Designing a nanobody against a nucleotidyltransferase domain

A glutamate stands out from a helix rich in alanine and valine on our target, a nucleotidyltransferase domain-containing protein from Actinomycetes. The binder modelled against this surface is a nanobody of 121 residues. All structures and binding outcomes here are computed predictions, and none has been measured.

Target sequence: MERRKARVAEAAALVERVTAWAAGQPATYGLLLVGSYARNTARPESDVDFVLLTTDPDHITVTAFGTPIRLQRWGDVLEHRFRTENGLEFELNTTDPAWARRAKTDPGTRRVVTDGARVLYDPTGDLADLLSALA

Starting nanobody: DVQLQESGGGSVQAGGSLTLSCTASGLDVDLSIMGWYRQAPGKERELIATIFSSGTAFYKDSVQGRFIITRDNTGDNTKSTVTLQMNRLKPEDTAVYYCNTERIFSGPETWGQGTRVTVSS

The predicted pose of the binder on its target:
Amino acid sequence: MERRKARVAEAAALVERVTAWAAGQPATYGLLLVGSYARNTARPESDVDFVLLTTDPDHITVTAFGTPIRLQRWGDVLEHRFRTENGLEFELNTTDPAWARRAKTDPGTRRVVTDGARVLYDPTGDLADLLSALA
Amino acid sequence: DVQLQESGGGSVQAGGSLTLSCTASGLDVDLSIMGWYRQAPGKERELIATIFSSGTAFYKDSVQGRFIITRDNTGDNTKSTVTLQMNRLKPEDTAVYYCNTERIFSGPETWGQGTRVTVSS
Repeated sequence: MERRKARVAEAAALVERVTAWAAGQPATYGLLLVGSYARNTARPESDVDFVLLTTDPDHITVTAFGTPIRLQRWGDVLEHRFRTENGLEFELNTTDPAWARRAKTDPGTRRVVTDGARVLYDPTGDLADLLSALA
Repeated sequence: DVQLQESGGGSVQAGGSLTLSCTASGLDVDLSIMGWYRQAPGKERELIATIFSSGTAFYKDSVQGRFIITRDNTGDNTKSTVTLQMNRLKPEDTAVYYCNTERIFSGPETWGQGTRVTVSS
């Protein structure tokens, strides 16, 4: 119980740091929280899952947030997995900005959003439009 | 339960300024994101600014540089006041403005009732 509260606070701080980082990048056009934290079903061992819309998915430098663990491609999404100094793991799933349109029609991608998602950074409005369309 | 109250709307001439205010109670301040949406006649509601509990803020491109969102978390960690300073207003900014809050990791959003802003040319 105490461990869960500490982990939630660590995850919240991570979310803000990743959001500030994303907003500072010229090639980023959106950031979405997904997965168990977006659904409020996270456990202490759960990772924090993000989707990052970027025109340069292969030029992501996130070493300031933790140690890289894994890089894995899933179709048009590139998963970057990291561990922070506190042992919290997170995934930055990078893809192109057109992902927001594909998420409206592709069943697997749509489920990522409909299972639970939260808009963190949305300078173009495309993520808010996506969540509204799938509500 | 979270409660929001907006104020500060009204009518101004193009080029003018308005300040909107939203008082929130019943929050978990450290885990809350607050923001402003707007809805112009005949259009969908759009997110225009967000602010974390730390005061870190983000804007839709169409208002970047003209609108400033700030947040004051005074008191007992259950209350916040969020202010939207709107400068160099254009007729296109005419809309009903809604304050919004949500926990980063849970739960439904809470919305204010809306406050109308009219910018005449």

Numbering runs sequentially along each chain and follows no antibody scheme. The glutamate is target Glu16, which accepts hydrogen bonds from Ser54 and Thr56 in the binder's CDR2 loop. CDR1 rests on target Val8, while CDR3 reaches a hydrophobic patch and target Arg118. Each step makes one or two replacements in the parent sequence, meaning the best design so far.

Step 1 changes binder Gly107 to Tyr in CDR3, where the glycine only grazes target Arg118. Once the tyrosine is introduced, the nanobody is predicted to bind more weakly, so the parent sequence stays. The variant cannot be placed reliably on the target. The loop may need glycine's small size or backbone freedom here.

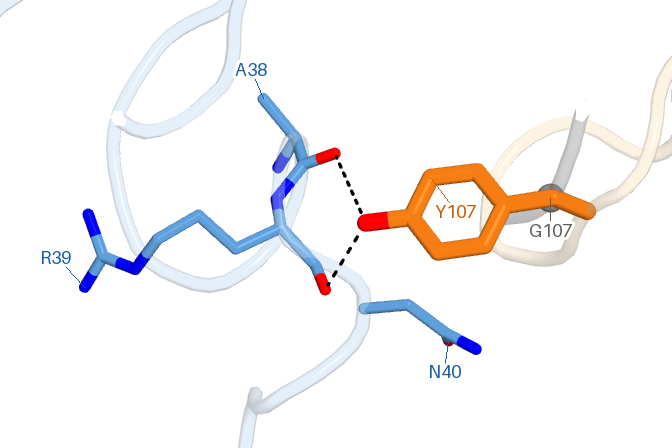
Gly107 to Tyr near target Ala38, Arg39 and Asn40, with the old side chain gray, the new one orange and target residues blue. Throughout, dashed lines are the polar contacts of just the one model drawn; the discussion ignores those that don't recur across predictions.

Step 2 combines Leu31 to Tyr in CDR1 with Ser54 to Leu in CDR2. The old Leu31 lies against target Val8, and Ser54 hydrogen-bonds to target Glu16. The pair is predicted to make the binder far tighter, and this variant becomes the parent sequence.

Tyr31 still meets Val8. Leu54 lies across target Ala13 and Glu16, and the backbone of binder residues 53 to 56 now hydrogen-bonds to Glu16. Binder Phe58 leaves target Ala20, and binder Asp61 leaves target Pro123. A loop that cradles a carboxylate can make up for the water it displaces, which may explain the gain, although this step alone cannot divide the credit.

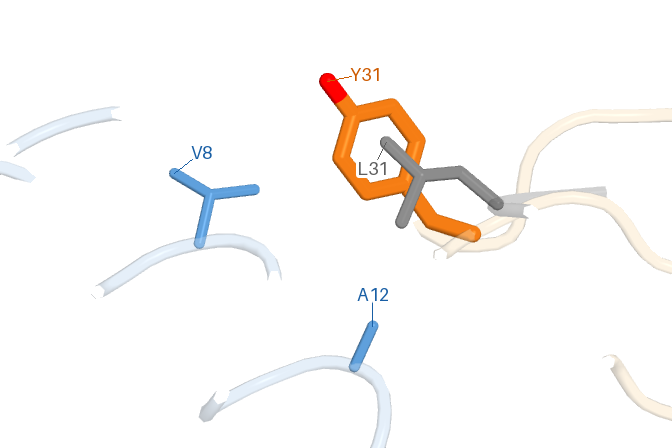
Leu31 to Tyr beside target Val8 and Ala12.

Step 3 changes Ser106 to Leu in CDR3, at the fringe of target Ala38, Arg39 and Asn40. Given this replacement, we expect essentially unaltered binding, and it is not kept. The leucine is as loosely engaged as the serine, while binder Phe105 trades contact with target Val15 for Asn40. The added hydrophobic surface apparently finds little to cover.

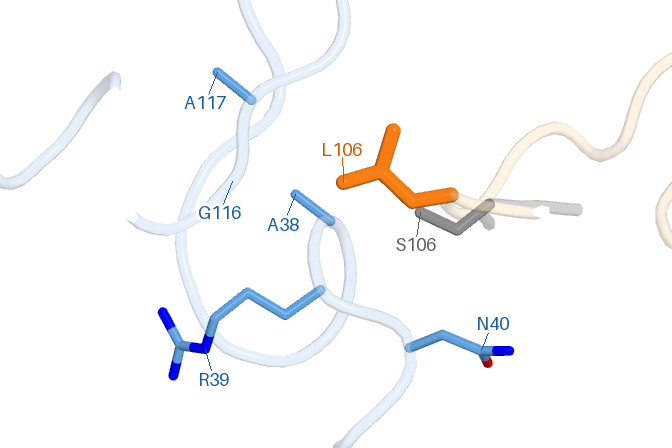
Ser106 to Leu near target Ala38, Arg39 and Asn40.

Step 4 changes Tyr31 to Trp, at the CDR1 position resting on target Val8. The variant is predicted to be affinity-enhancing and becomes the parent sequence. Tryptophan reaches target Ala9 as well as Val8. This nonpolar stretch of helix may suit an indole better than a ring tipped with a hydroxyl.

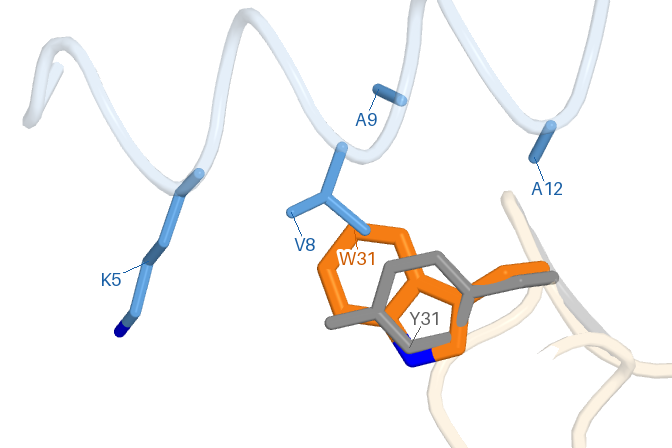
Tyr31 to Trp beside target Lys5, Val8, Ala9 and Ala12.

Step 5 pairs Trp31 to Leu with Phe105 to Asn. The tryptophan covers target Val8 and Ala9, and the CDR3 phenylalanine sits in a pocket of target Val8, Ala11, Ala12, Val15, Leu33 and Tyr37. Modelled against the target, the variant shows a large loss in affinity and is dropped.

Leu31 keeps both helix contacts. Asn105 retains only Tyr37 from the pocket, turning toward target Asn40 and hydrogen-bonding to the backbone of Thr41 and Ala42. The binder shifts and sheds contacts in CDR1 and CDR2. Emptying the hydrophobic pocket is the likely cost, though two residues change together.

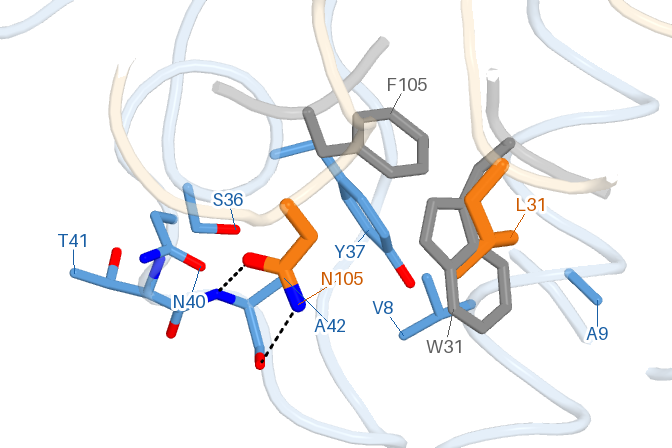
Trp31 to Leu and Phe105 to Asn, with target Val8, Ala9, Tyr37, Asn40, Thr41 and Ala42.

Step 6 changes binder Ile33 to Phe and Ser53 to Arg. The CDR1 isoleucine brushes target Arg118, and the CDR2 serine bonds through its backbone to target Glu16. What follows for predicted binding is severe impairment, and neither replacement is kept. Phe33 only skims target Arg118 and Leu120, Arg53 loses the backbone bond, and CDR1 lets go of target Val8 and Ala9. Either larger side chain could be unseating the loops.

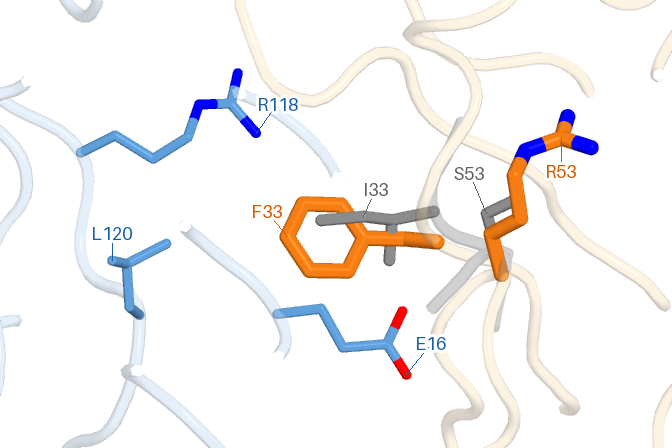
Ile33 to Phe and Ser53 to Arg, with target Glu16, Arg118 and Leu120.

Step 7 changes Trp31 to Leu alone, where the indole covers target Val8 and Ala9. With leucine restored, the modelled binder becomes tighter, and this is the new parent sequence. Leu31 touches only Val8, so the contacts do not explain the gain.

The comparison does clarify earlier steps. The loss in step 5 now points to Phe105 to Asn. Also, this sequence differs from the start only by Ser54 to Leu, which isolates that replacement as the source of the predicted improvement over the start.

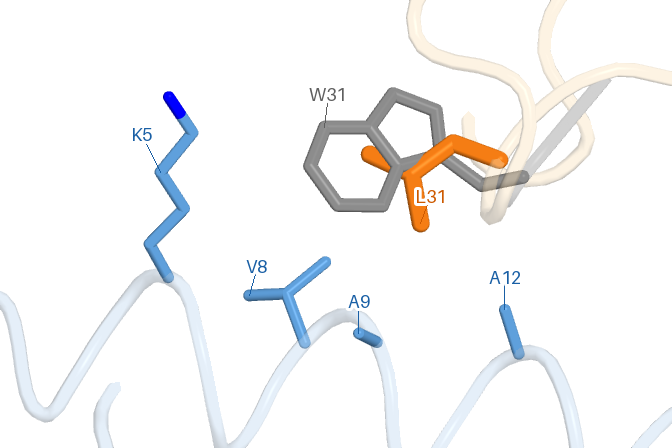
Trp31 to Leu beside target Lys5, Val8, Ala9 and Ala12.

Step 8 changes Ile104 to Tyr in CDR3. The isoleucine leans on target Val15 and makes a backbone hydrogen bond to target Arg118. The replacement is expected to make binding far looser than in the parent sequence, which stands. Tyr104 meets target Ala12 instead, and binder residues 103 and 104 both lose their bonds to Arg118. The long ring probably cannot fit the isoleucine's space without displacing the backbone.

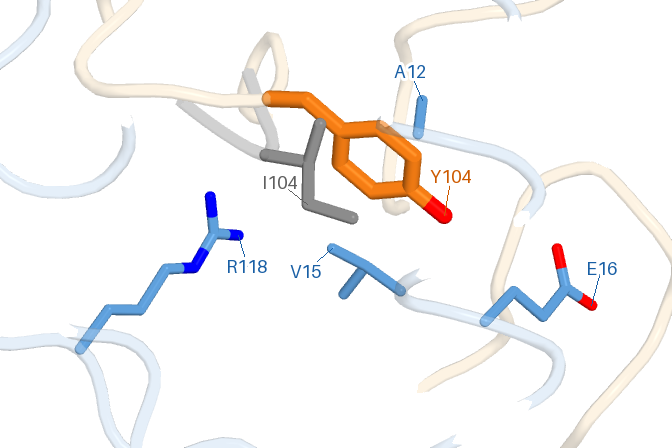
Ile104 to Tyr among target Ala12, Val15, Glu16 and Arg118.

Step 9 changes Phe52 to Lys in CDR2, where the ring lies against target Glu16. Given the lysine, predicted binding is greatly diminished, so phenylalanine stays. No dependable arrangement of the complex emerges. A positive charge near a glutamate does not guarantee a salt bridge, and the flat ring may give support that a flexible, charged chain cannot.

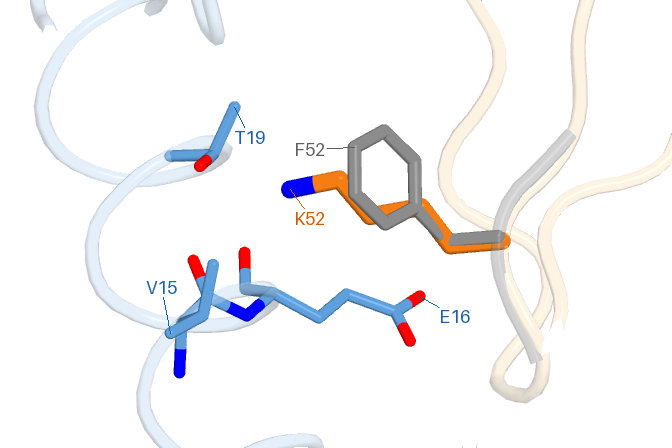
Phe52 to Lys, laid onto the earlier design's pose, with target Val15, Glu16 and Thr19.

Step 10 combines Leu54 to Gln with Arg103 to Leu. Leu54 covers target Ala13 and Glu16, and Arg103 in CDR3 bonds through its backbone to target Arg118. The variant is predicted to be affinity-preserving and is not carried forward.

Gln54 gives up Ala13 but keeps both its packing and its backbone bond with Glu16. Leu103 loses the Arg118 bond, while binder Ile104 gains target Ala12 and binder Ser106 gains a hydrogen bond to target Asn40. A neutral polar residue seems acceptable at position 54, unless the two replacements offset each other.

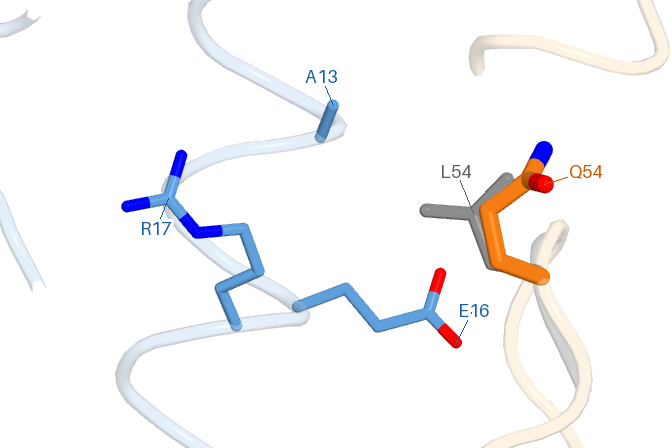
Leu54 to Gln beside target Ala13, Glu16 and Arg17.

Step 11 changes Arg103 to Tyr, at the position whose backbone bonds to target Arg118. Computed against the target, the variant shows no real change in affinity, and the parent sequence stays. The bond survives, and binder Ile104 and Ser106 pick up contacts with target Ala12 and Asn40, respectively. A position that works through its backbone can plausibly accept quite different side chains.

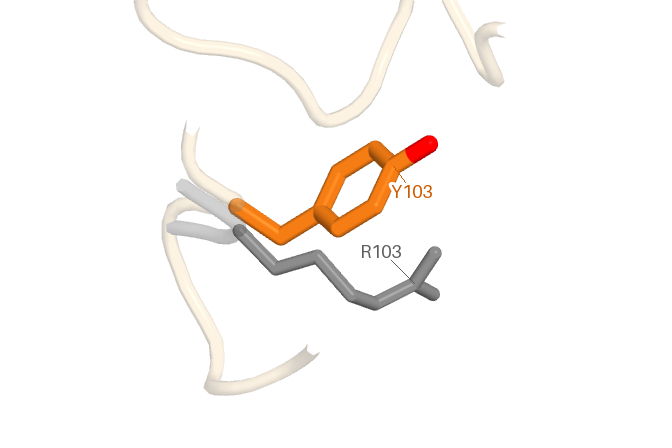
Arg103 to Tyr, with no target residue near enough to draw.

Step 12 changes Leu54 to Asp. The leucine rests on target Ala13 and Glu16, with its backbone bonded to the latter. The predicted consequence is a large impairment of binding, and the variant is discarded. It has no trustworthy placement from which to read contacts, but repulsion between the new carboxylate and Glu16 is a reasonable inference.

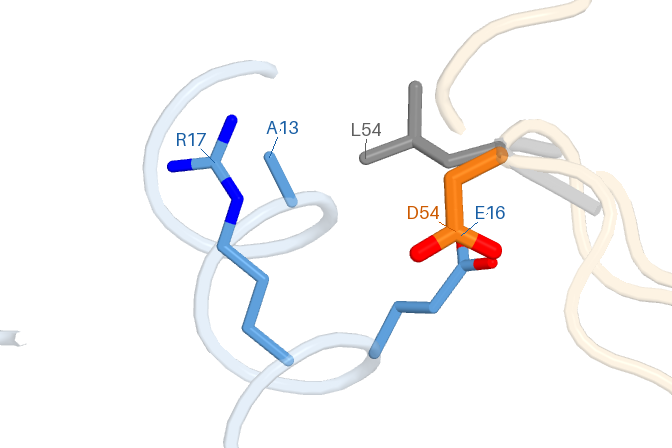
Leu54 to Asp, laid onto the earlier design's pose, with target Ala13, Glu16 and Arg17.

Step 13 pairs Phe105 to Trp with Ser106 to Glu. The phenylalanine fills the hydrophobic pocket, and both residues make backbone hydrogen bonds to target Asn40. Once the pair is introduced, the binder is predicted to be weaker, and neither is kept.

Trp105 holds most of the pocket and adds target Ala38 and Asn40, but loses Val15. Glu106 lies against target Arg39 and bonds backbone to backbone with Ala38. Both bonds to Asn40 disappear. The larger ring may sit less well, though the glutamate could also be responsible.

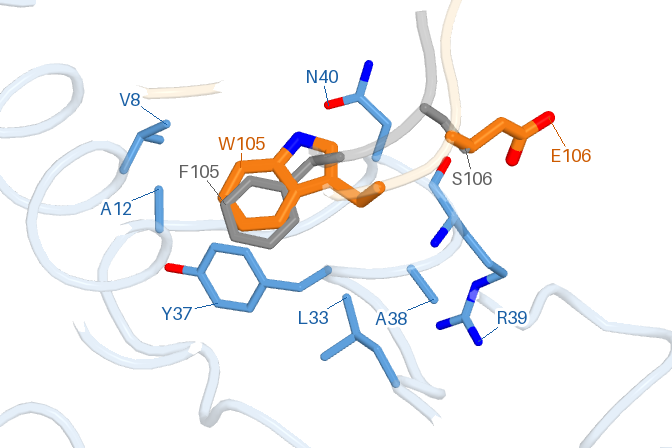
Phe105 to Trp and Ser106 to Glu, with target Val8, Ala12, Leu33 and Tyr37 through Asn40.

Step 14 changes Leu54 to Glu, again over target Ala13 and Glu16. This is expected to make the binder far looser, so leucine remains. Glu54 keeps its contacts with Glu16, but the binder moves, losing the backbone bonds from its Ser53 to target Glu16 and its Ile104 to target Arg118. Both acids fare badly, whereas the similarly shaped glutamine is tolerated in step 10, so negative charge is the likely cause.

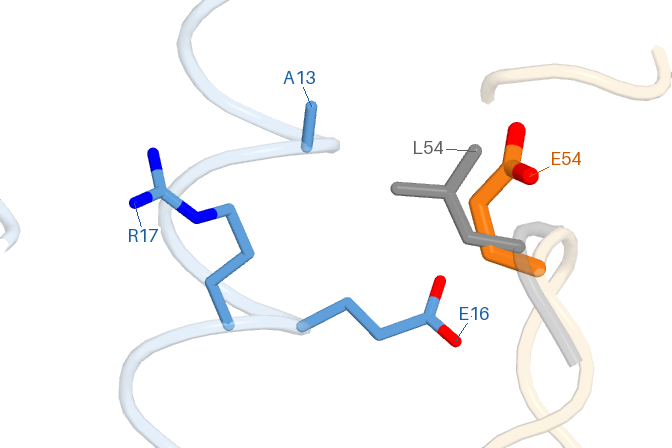
Leu54 to Glu beside target Ala13, Glu16 and Arg17.

Step 15 changes Ser106 to Ala, where the serine's backbone bonds to target Asn40. Given the alanine, expected binding is about the same, and the parent sequence is retained. Ala106 makes only glancing contact with Asn40, and binder Ile104 gains target Ala12. Together with step 3, this suggests that the serine contributes little.

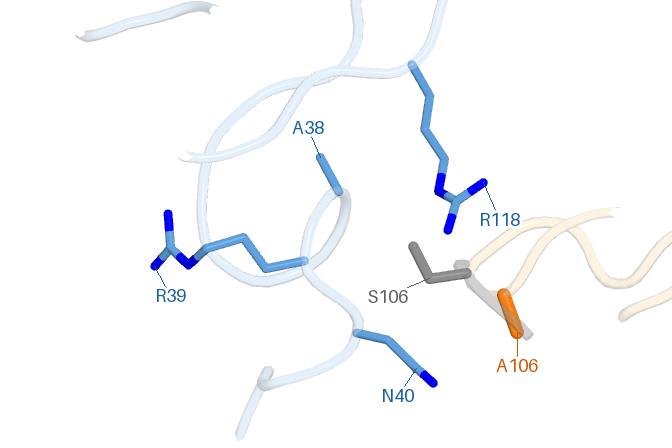
Ser106 to Ala near target Ala38, Arg39, Asn40 and Arg118.

Step 16 changes Gly55 to Arg in CDR2, where the glycine's backbone bonds to target Glu16. The variant is predicted to be affinity-lowering and is set aside. The binder repositions, with Arg55 forming a salt bridge to target Asp76, touching target Asp106 and approaching the like charge of target Arg102. These residues lie outside the original site. The turn around Glu16 may depend on glycine.

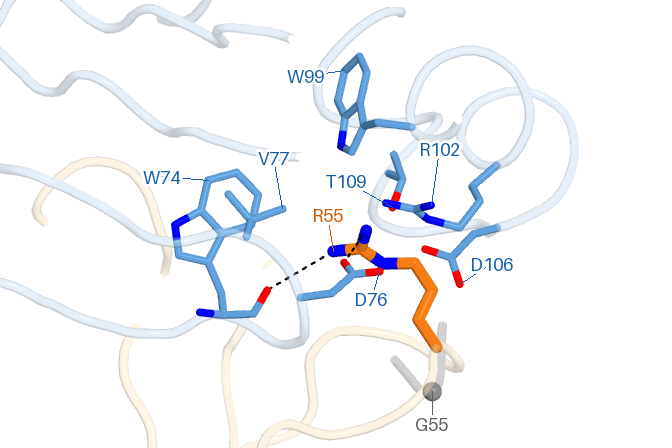
Gly55 to Arg, with the old binder laid onto the new pose, near target Asp76, Arg102 and Asp106.

Step 17 combines Leu31 to Phe with Phe105 to Val. The leucine touches target Val8, and the phenylalanine occupies the adjoining pocket. The computed result is a large loss in affinity, and the variant is dropped. No reliable complex is obtained. Valine is probably too short to fill the pocket, although Phe31 may share the blame.

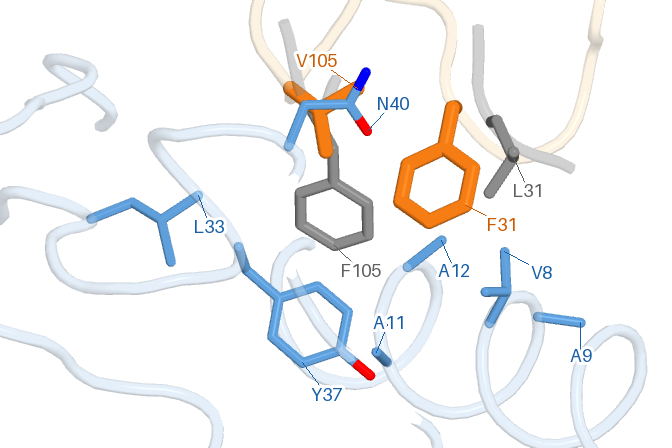
Leu31 to Phe and Phe105 to Val, with target Val8, Ala9, Ala11, Ala12, Leu33, Tyr37 and Asn40.

The best design overall comes from step 7 and carries only Ser54 to Leu. It is predicted to bind far better than the start, with a confidently modelled interface.

Final nanobody: DVQLQESGGGSVQAGGSLTLSCTASGLDVDLSIMGWYRQAPGKERELIATIFSLGTAFYKDSVQGRFIITRDNTGDNTKSTVTLQMNRLKPEDTAVYYCNTERIFSGPETWGQGTRVTVSS

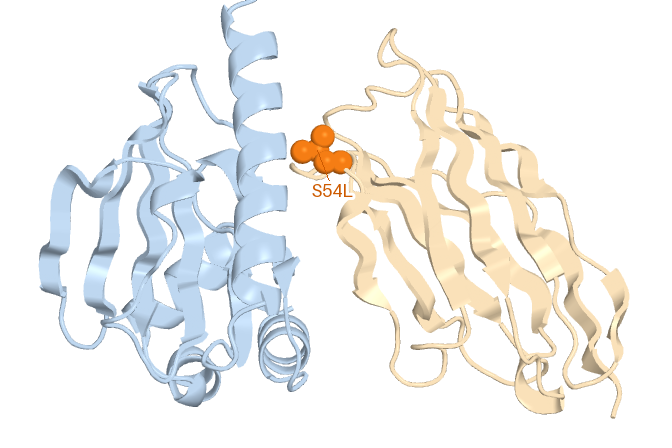
The final complex, with the target pale blue, the binder pale orange and the Ser54 to Leu side chain as orange spheres.

The predictions favor a binder whose CDR2 backbone, from residues 53 to 56, surrounds target Glu16. They favor Phe52 alongside, glycine at 55, and an uncharged side chain at 54 long enough to lie against the helix, such as leucine or possibly glutamine. In CDR3 they favor Phe105 in the hydrophobic pocket and Ile104 against target Val15, with target Arg118 held by backbone bonds and a salt bridge from binder Glu102. At binder position 31, leucine outperforms tryptophan and tyrosine. Binder Phe58 covers target Thr19, Ala23 and Tyr121, though its importance, like that of Glu102, is untested.

Binder positions 103 and 106 accept other side chains without predicted gain. The things to avoid are an acid at 54, lysine at 52, arginine at 55, tyrosine at 104 or 107, a small or polar residue at 105, and added bulk at 33 and 53 together.